# Substitutions in a nanobody against a Vibrio iron-binding protein

The target is the iron-binding protein of a Vibrio ferric iron ABC transporter, possibly just one domain of it.

Target sequence: MCFNEAVAKQLDLPKPTSWEDLTNPVYQGHIAMPNPASSGTGYMQVSAWLQNMGEDKGWDYMADLHKNIAHYTHSGSKPCVQAGMGEVAIGISMASRGAKLKTQGAPLAVITPEGIGWESEAVG

Starting nanobody, numbered sequentially like the target: EVQLVESGGGLVQAGGSLGLSCSASGLTVTINTMGWYRQAPGKQREFVARILIDGSTKYADTVKGRFTISRDNAKNTVYLQMNSLKPEDTAVYYCSSADSDDNFYWGQGTLVTVSS

A model of the two together, with the target as the first chain:
Amino acid sequence: MCFNEAVAKQLDLPKPTSWEDLTNPVYQGHIAMPNPASSGTGYMQVSAWLQNMGEDKGWDYMADLHKNIAHYTHSGSKPCVQAGMGEVAIGISMASRGAKLKTQGAPLAVITPEGIGWESEAVG
Amino acid sequence: EVQLVESGGGLVQAGGSLGLSCSASGLTVTINTMGWYRQAPGKQREFVARILIDGSTKYADTVKGRFTISRDNAKNTVYLQMNSLKPEDTAVYYCSSADSDDNFYWGQGTLVTVSS
Repeated sequence: MCFNEAVAKQLDLPKPTSWEDLTNPVYQGHIAMPNPASSGTGYMQVSAWLQNMGEDKGWDYMADLHKNIAHYTHSGSKPCVQAGMGEVAIGISMASRGAKLKTQGAPLAVITPEGIGWESEAVG
Repeated sequence: EVQLVESGGGLVQAGGSLGLSCSASGLTVTINTMGWYRQAPGKQREFVARILIDGSTKYADTVKGRFTISRDNAKNTVYLQMNSLKPEDTAVYYCSSADSDDNFYWGQGTLVTVSS
């Protein structure tokens, strides 16, 4: 996920350390996510949550997360871009998207919570 | 080939006004999110304002009511009108943009100095 440290400081938002942290009501209206129905990135993220949490907990997690989503995007790249532009504090996307934007100077931290289970290289 | 070029920075007295411009080339300001950040000496860069494709705006609390972001499609330019300026508004102001292909752009910045 992409975390805009400048906007988060201005909004007094904590830096998340897990996917479950994003269900904290403090994030309400501050998260963008790719729509799984229209985006391969969104579909893969749902699949990763279901695989890692199990189907029951994964769907419960997404129901809770939905309460904090400001909007769903048509493109998997837009959430991190929107975070970089200050539209949201958090953009859910692939780490490579956040890393690209950070290299381009966006005020983003790239957070890869729970690296075990979907990318063994990321857990290092 | 995307370039954002800020202009209009300078020295202004506290309580004064100053208008910044950001000329864009290689992208269209009405179909991309446009924004402004600023960075005071020795401080972290902070969000100032942004304007979405639909024209909706958002401002940092520290500038709300004093600053206005706008755009001109014909000139492909984004503006930041700064009124009631304070010494704490002294910073380098950066234009920013992001496109639908995951590219993020900054300008080189323009210095605004507000003297008391």

The structures and binding effects described here may be plausible, but all are computed predictions and none has been measured.

## L52T

What happens when a CDR2 leucine becomes threonine? L52T is predicted to be advantageous, and the variant becomes the parent, meaning the best design so far, on which the next step builds. Both side chains rest against E87 in a target loop, so the contacts do not explain the gain. A smaller, polar residue may simply be a better neighbor for a carboxylate.

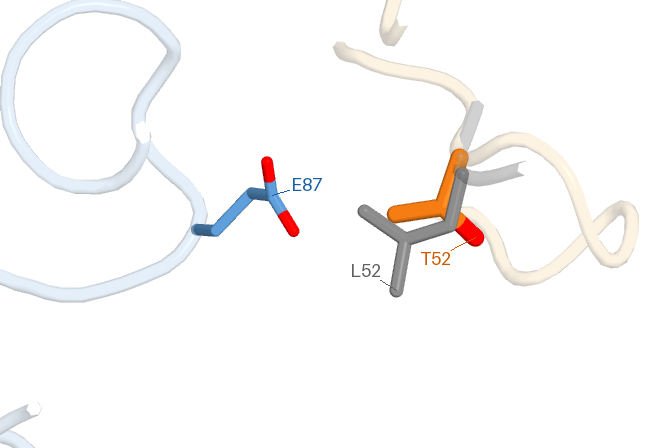
L52T beside target E87, with the old side chain in gray, the new one in orange and target residues in blue. Only one of the repeated predictions is pictured each time, with dashes for its possible hydrogen bonds; only those that persist from model to model count as bonds in the text.

## T33L

And the opposite exchange, in CDR1? T33L ranks higher and is carried forward. Threonine touched target M85 and hydrogen-bonded to target E87, while leucine keeps only the methionine, a natural partner for a hydrophobic side chain. The binder's T52 lets go of E87, but its R50 forms a salt bridge there, and its K58 hydrogen-bonds to the backbone of target G86 and E87. The benefit could come from this rearrangement as much as from the leucine itself.

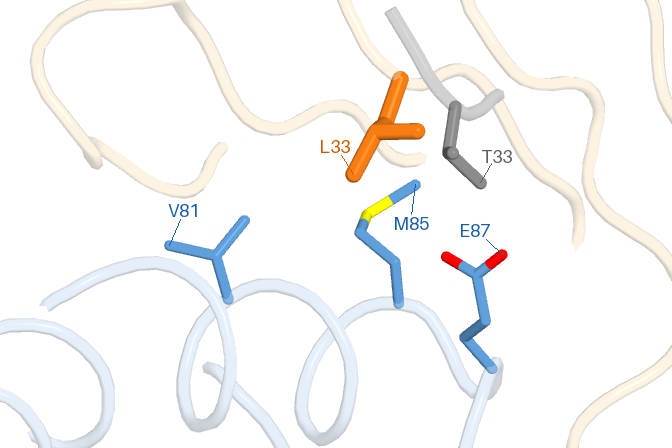
T33L with target V81, M85 and E87.

## F104Q

Can glutamine stand in for the CDR3 phenylalanine? F104Q is predicted to be severely damaging. The ring lay against target M85, G105 and A106, and its backbone hydrogen-bonded to target Q104. The variant cannot be placed reliably on the target, so there are no new contacts to compare, though a flexible amide may fill this site poorly.

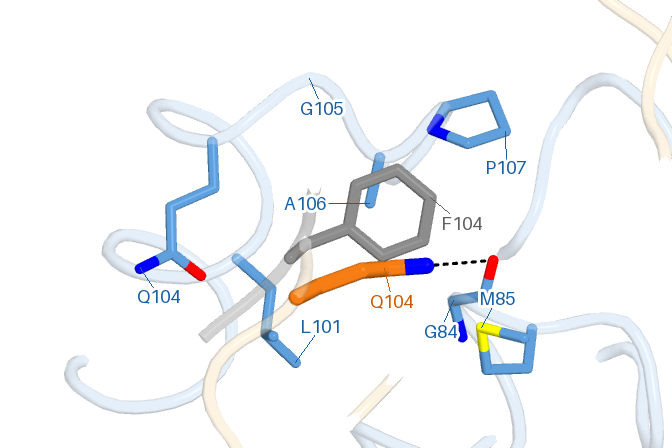
F104Q with target G84, M85, L101 and Q104 through P107.

## F104L

What about leucine at the same position? F104L also ranks far below the parent, again without a trustworthy bound structure. Leucine is hydrophobic but branched where phenylalanine is flat, which suggests that nonpolar character alone is not enough beside target M85, G105 and A106.

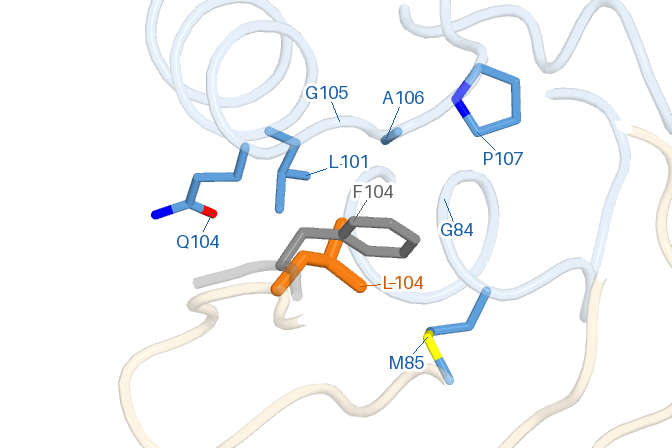
F104L with target G84, M85, L101 and Q104 through P107.

## A98I

How does isoleucine fare in place of a CDR3 alanine? A98I is predicted to diminish binding sharply. The alanine methyl sat against target M85, and with isoleucine no dependable binding arrangement emerges. There is probably too little room for a larger, branched group.

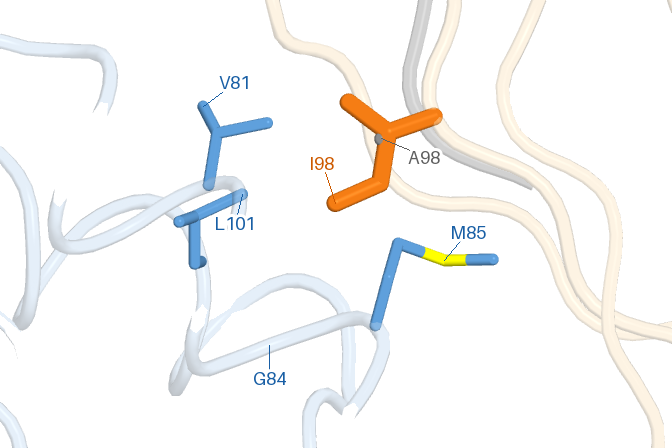
A98I with target V81, G84, M85 and L101.

## T28S

Does trimming a methyl group from CDR1 matter? T28S is predicted to be tolerated, ranking about level with the parent, and is not kept. Neither threonine nor serine makes lasting contact with the target, which fits the lack of effect.

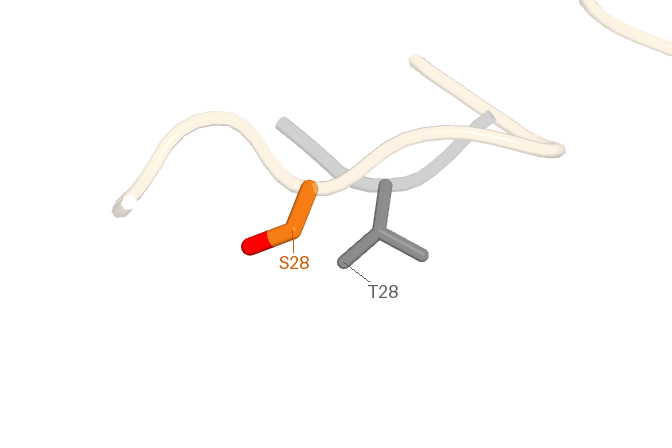
T28S, with no target residue close enough to be drawn.

## G35H/A98L

What if CDR1 and CDR3 each receive a larger residue? G35H/A98L underperforms badly in silico. In the parent, G35 grazes target M85 and A98 leans on it, whereas the variant has no well-defined placement. Crowding around the methionine is a likely cause and echoes A98I, but the blame cannot be divided between these substitutions.

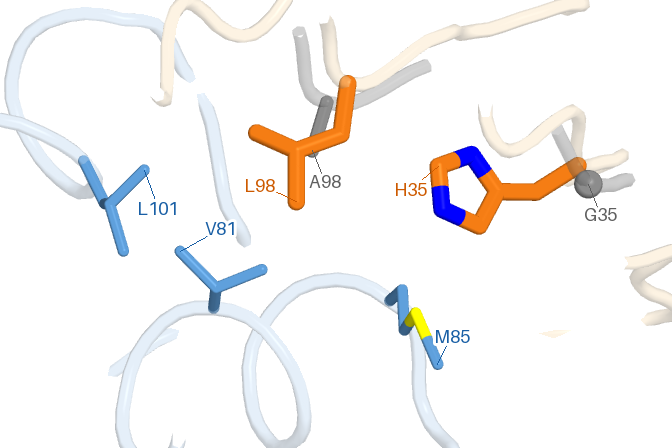
G35H/A98L with target V81, M85 and L101.

## S97L

What does leucine do at position 97 of CDR3? S97L is predicted to boost binding and gives the new parent. Like serine, leucine only brushes target M85, so the changes appear elsewhere. The binder's framework R45 gains a hydrogen bond to the backbone of target G105 and contact with P107, and its D102 meets target K78. Hydrogen bonds from binder D101 to target K100 and from binder W106 to target G105 disappear. Leucine may act indirectly, by altering how CDR3 sits.

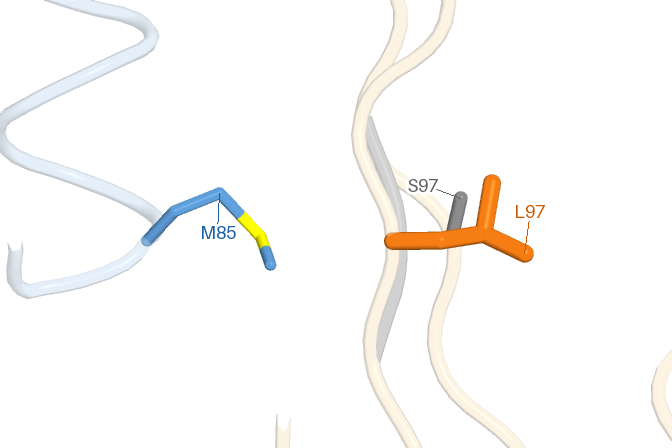
S97L beside target M85.

## F104E

How does position 104 respond to a negative charge? F104E is a much poorer predicted binder. Glutamate keeps contact with target M85 but shifts toward V81 and L101, abandoning the stretch from Q104 to A106. The binder's N103 also loses its hydrogen bonds to target K100 and Q104, and new bonds elsewhere apparently do not compensate. Placing a carboxylate among nonpolar side chains is likely to be costly.

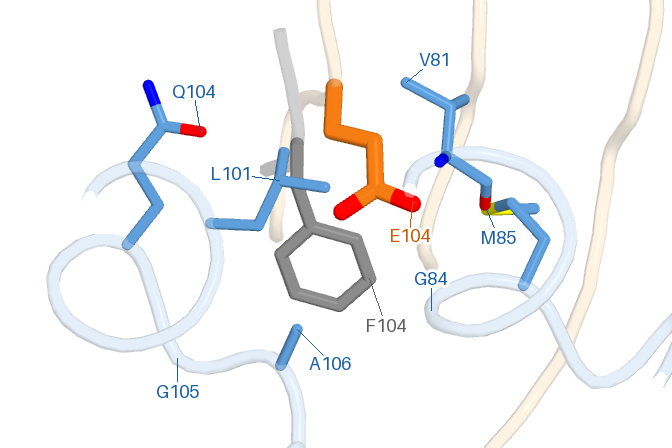
F104E with target V81, G84, M85, L101, Q104, G105 and A106.

## A98E

And glutamate at position 98? A98E ranks far lower too. Where alanine touched only target M85, glutamate also reaches V81 and forms a salt bridge with K78. However, binder R45 leaves target P107, binder D102 leaves target V81, and binder N103 loses its bond to target K100. As with the other enlargements here, the extra bulk seems to disturb the fit, and an attractive ion pair does not rescue it.

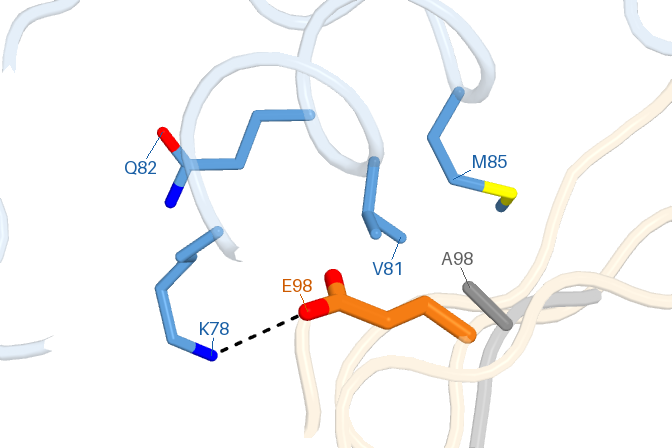
A98E with target K78, V81, Q82 and M85.

## M34I

Is one hydrophobic residue as good as another at position 34 of CDR1? M34I underperforms the parent in silico. Methionine and isoleucine both have only marginal contact with target M85, leaving the loss unexplained by the interface. This position usually faces a nanobody's core, so altered internal packing is one possibility.

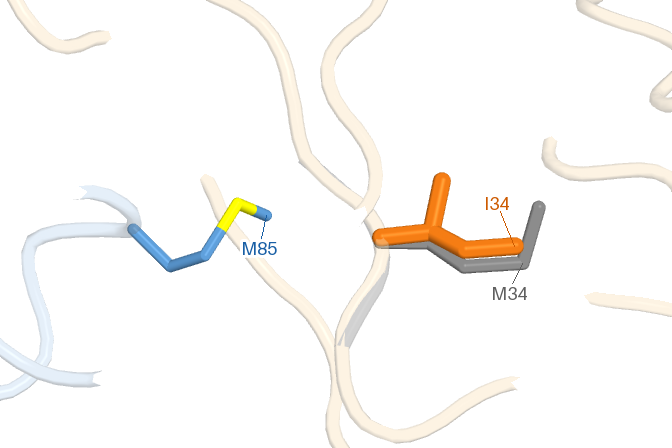
M34I beside target M85.

## F104L with S97L in place

How does F104L behave now that the parent carries S97L? It again ranks lower, though less drastically than before. This time leucine can be placed, retaining target M85, A106 and the backbone hydrogen bond to Q104. It picks up target G84 and L101 but no longer lies against Q104 and G105, so it may cover that helix end less well than the ring. The size of a penalty can evidently depend on the parent.

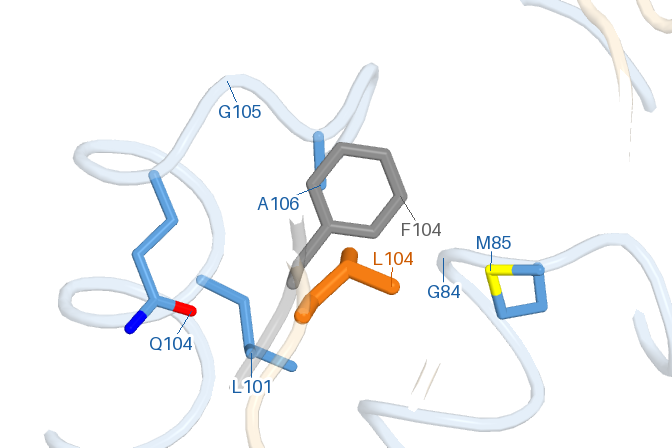
F104L with target G84, M85, L101, Q104, G105 and A106.

## L33R

What follows from putting arginine at position 33? L33R is predicted to diminish binding. Arginine keeps leucine's contact with target M85 and adds a salt bridge to E87. Meanwhile, binder R45 loses target G105 and P107, and binder K58 loses its bond to the backbone of target G86. With the binder's R50 and K58 already near E87, another positive charge may bring more disruption than benefit.

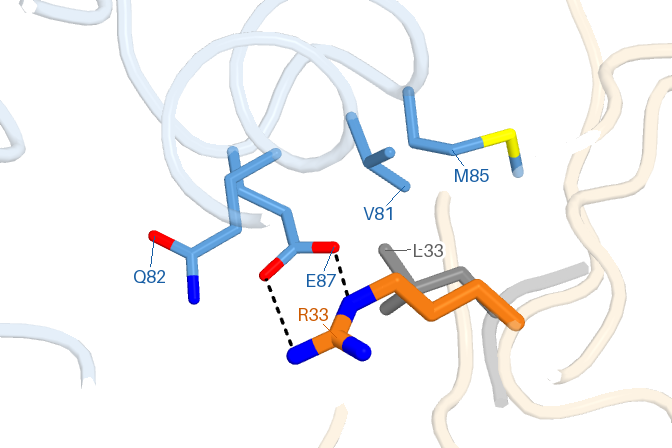
L33R with target V81, Q82, M85 and E87.

## L33N/K58R

What about asparagine at 33 together with arginine at 58 in CDR2? L33N/K58R is predicted to be strongly damaging. Asparagine still touches target M85, but offers it a polar surface. Arginine preserves lysine's hydrogen bond to the backbone of target E87 and drops the one to G86. In the framework, R45 parts from target G105 and P107, and E46 from target Q10. Either substitution, or both, could be responsible.

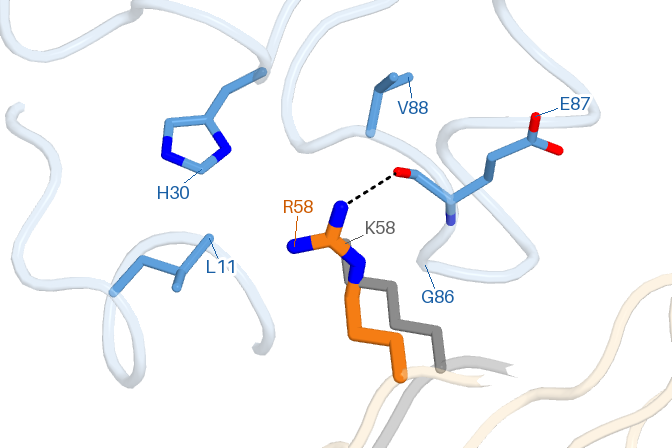
K58R with target L11, H30, G86, E87 and V88.

## S96I

Can isoleucine replace the serine at the base of CDR3? S96I is a poorer predicted binder than the parent. Both residues press against target M85, and the contacts reveal no clear cause. As at position 98, space next to the methionine may be too limited for a bulky side chain.

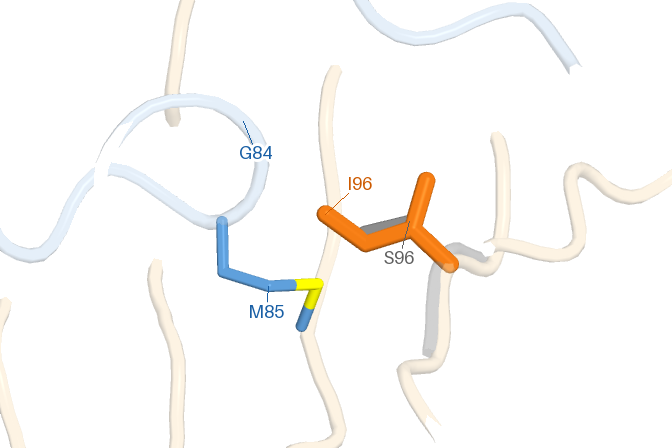
S96I with target G84 and M85.

## N32E/R50L

What happens when CDR1 gains a negative charge and CDR2 loses a positive one? N32E/R50L outperforms the parent in silico and is kept. Asparagine 32 scarcely reached target K78, whereas glutamate forms a salt bridge with it. Leucine 50 gives up arginine's salt bridge to target E87 and instead nestles against G86 and E87. Binder K58 also settles against E87, while binder D102 loses a packing contact with target K78. Charge pairing on the helix and nonpolar contact on the loop are both plausible benefits, but neither substitution is tested alone.

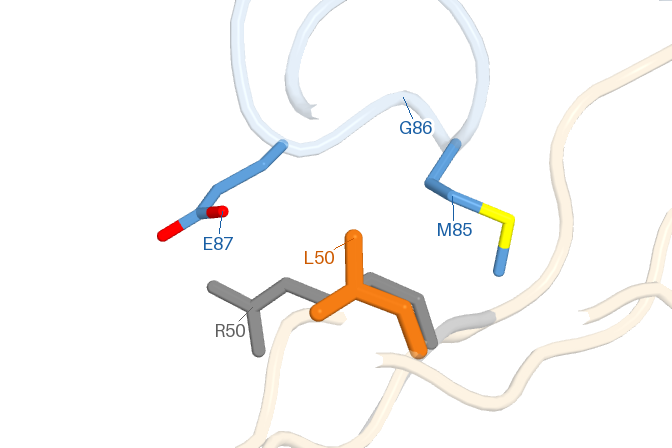
R50L with target M85, G86 and E87.

## F104N

How does the small amide of asparagine fare at position 104? F104N is predicted to be tolerated, ranking about the same as the parent, which stays in place. Asparagine keeps the backbone hydrogen bond to target Q104 but loses all the ring's packing. The binder's framework Y37 gains contact with target M85 and hydrogen bonds to the backbone of M85 and G86, which may compensate. So an aromatic ring is not indispensable, at least in this parent.

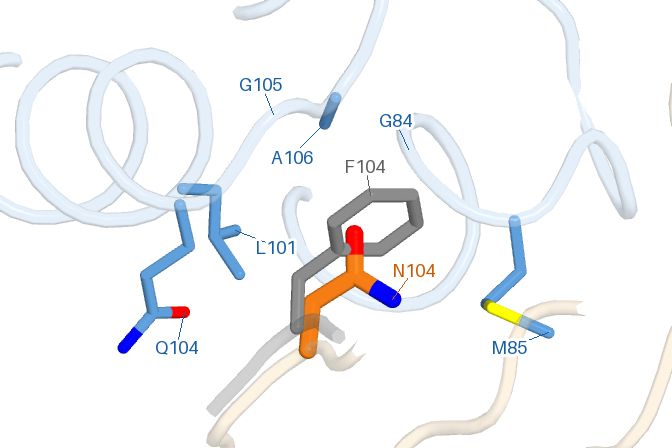
F104N with target G84, M85, L101, Q104, G105 and A106.

## F104W

And a larger ring at that position? F104W ranks far lower and is set aside. Tryptophan touches target M85, L101, Q104 and A106, but loses G84, G105 and the backbone hydrogen bond to Q104. Binder R45 and E46 also lose their hold on the target. The indole may be too large to sit where phenylalanine does, shifting the nanobody as a result.

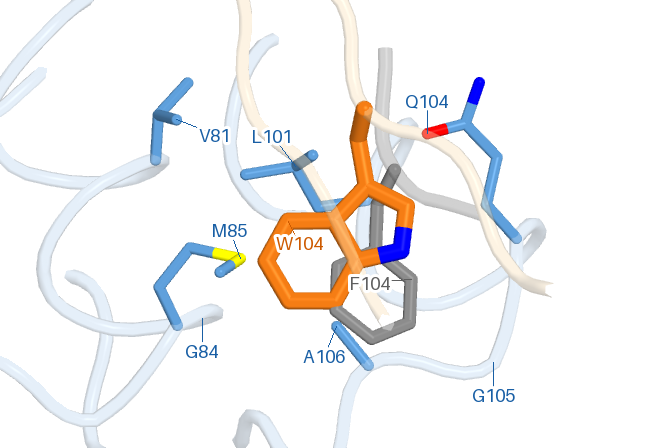
F104W with target V81, G84, M85, L101, Q104, G105 and A106.

## What this target wants from a binder

The best design carries N32E/T33L/R50L/L52T/S97L. It ranks far above the starting nanobody, and its interface is predicted with confidence.

Its sequence is: EVQLVESGGGLVQAGGSLGLSCSASGLTVTIELMGWYRQAPGKQREFVALITIDGSTKYADTVKGRFTISRDNAKNTVYLQMNSLKPEDTAVYYCSLADSDDNFYWGQGTLVTVSS

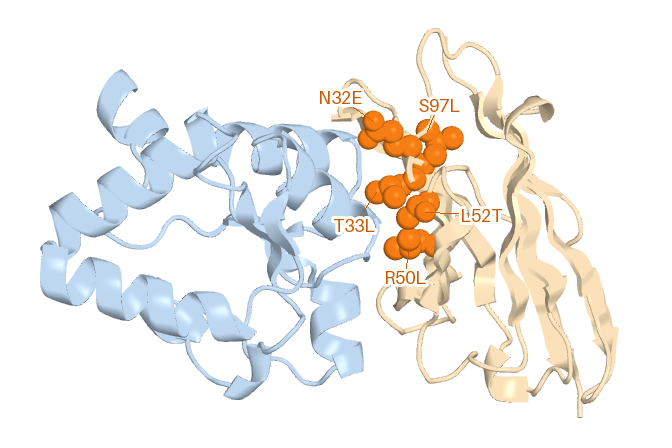
The whole final complex, with the target in pale blue, the binder in pale orange and the side chains that differ from the start as orange spheres.

The predictions favor a close fit around target M85, with leucine at binder position 33, small residues at 96 and 98, and phenylalanine at 104, which also covers the target from Q104 to A106. Asparagine is the only replacement tried at 104 that holds level. Leucine is favored at 97, apparently for indirect reasons.

Around this center, the predictions favor glutamate at 32, facing target K78, in combination with leucine at 50, against target G86 and E87. Threonine is preferred to leucine at 52, and K58 bonds to the backbone of that same target loop. The binder's D101, D102 and N103 provide polar contacts to target S77, K78, K100 and Q104. Framework residues Y37 and Q44 through F47 extend the interface to the target's N-terminal region and P107, although no substitution tests them directly.

The predictions argue against added bulk at 96 or 98, arginine at 33, isoleucine at 34, and glutamine, glutamate, leucine or tryptophan at 104. They also give no reason to pursue a salt bridge at any price, since A98E and L33R each gain one, shed contacts elsewhere and rank lower.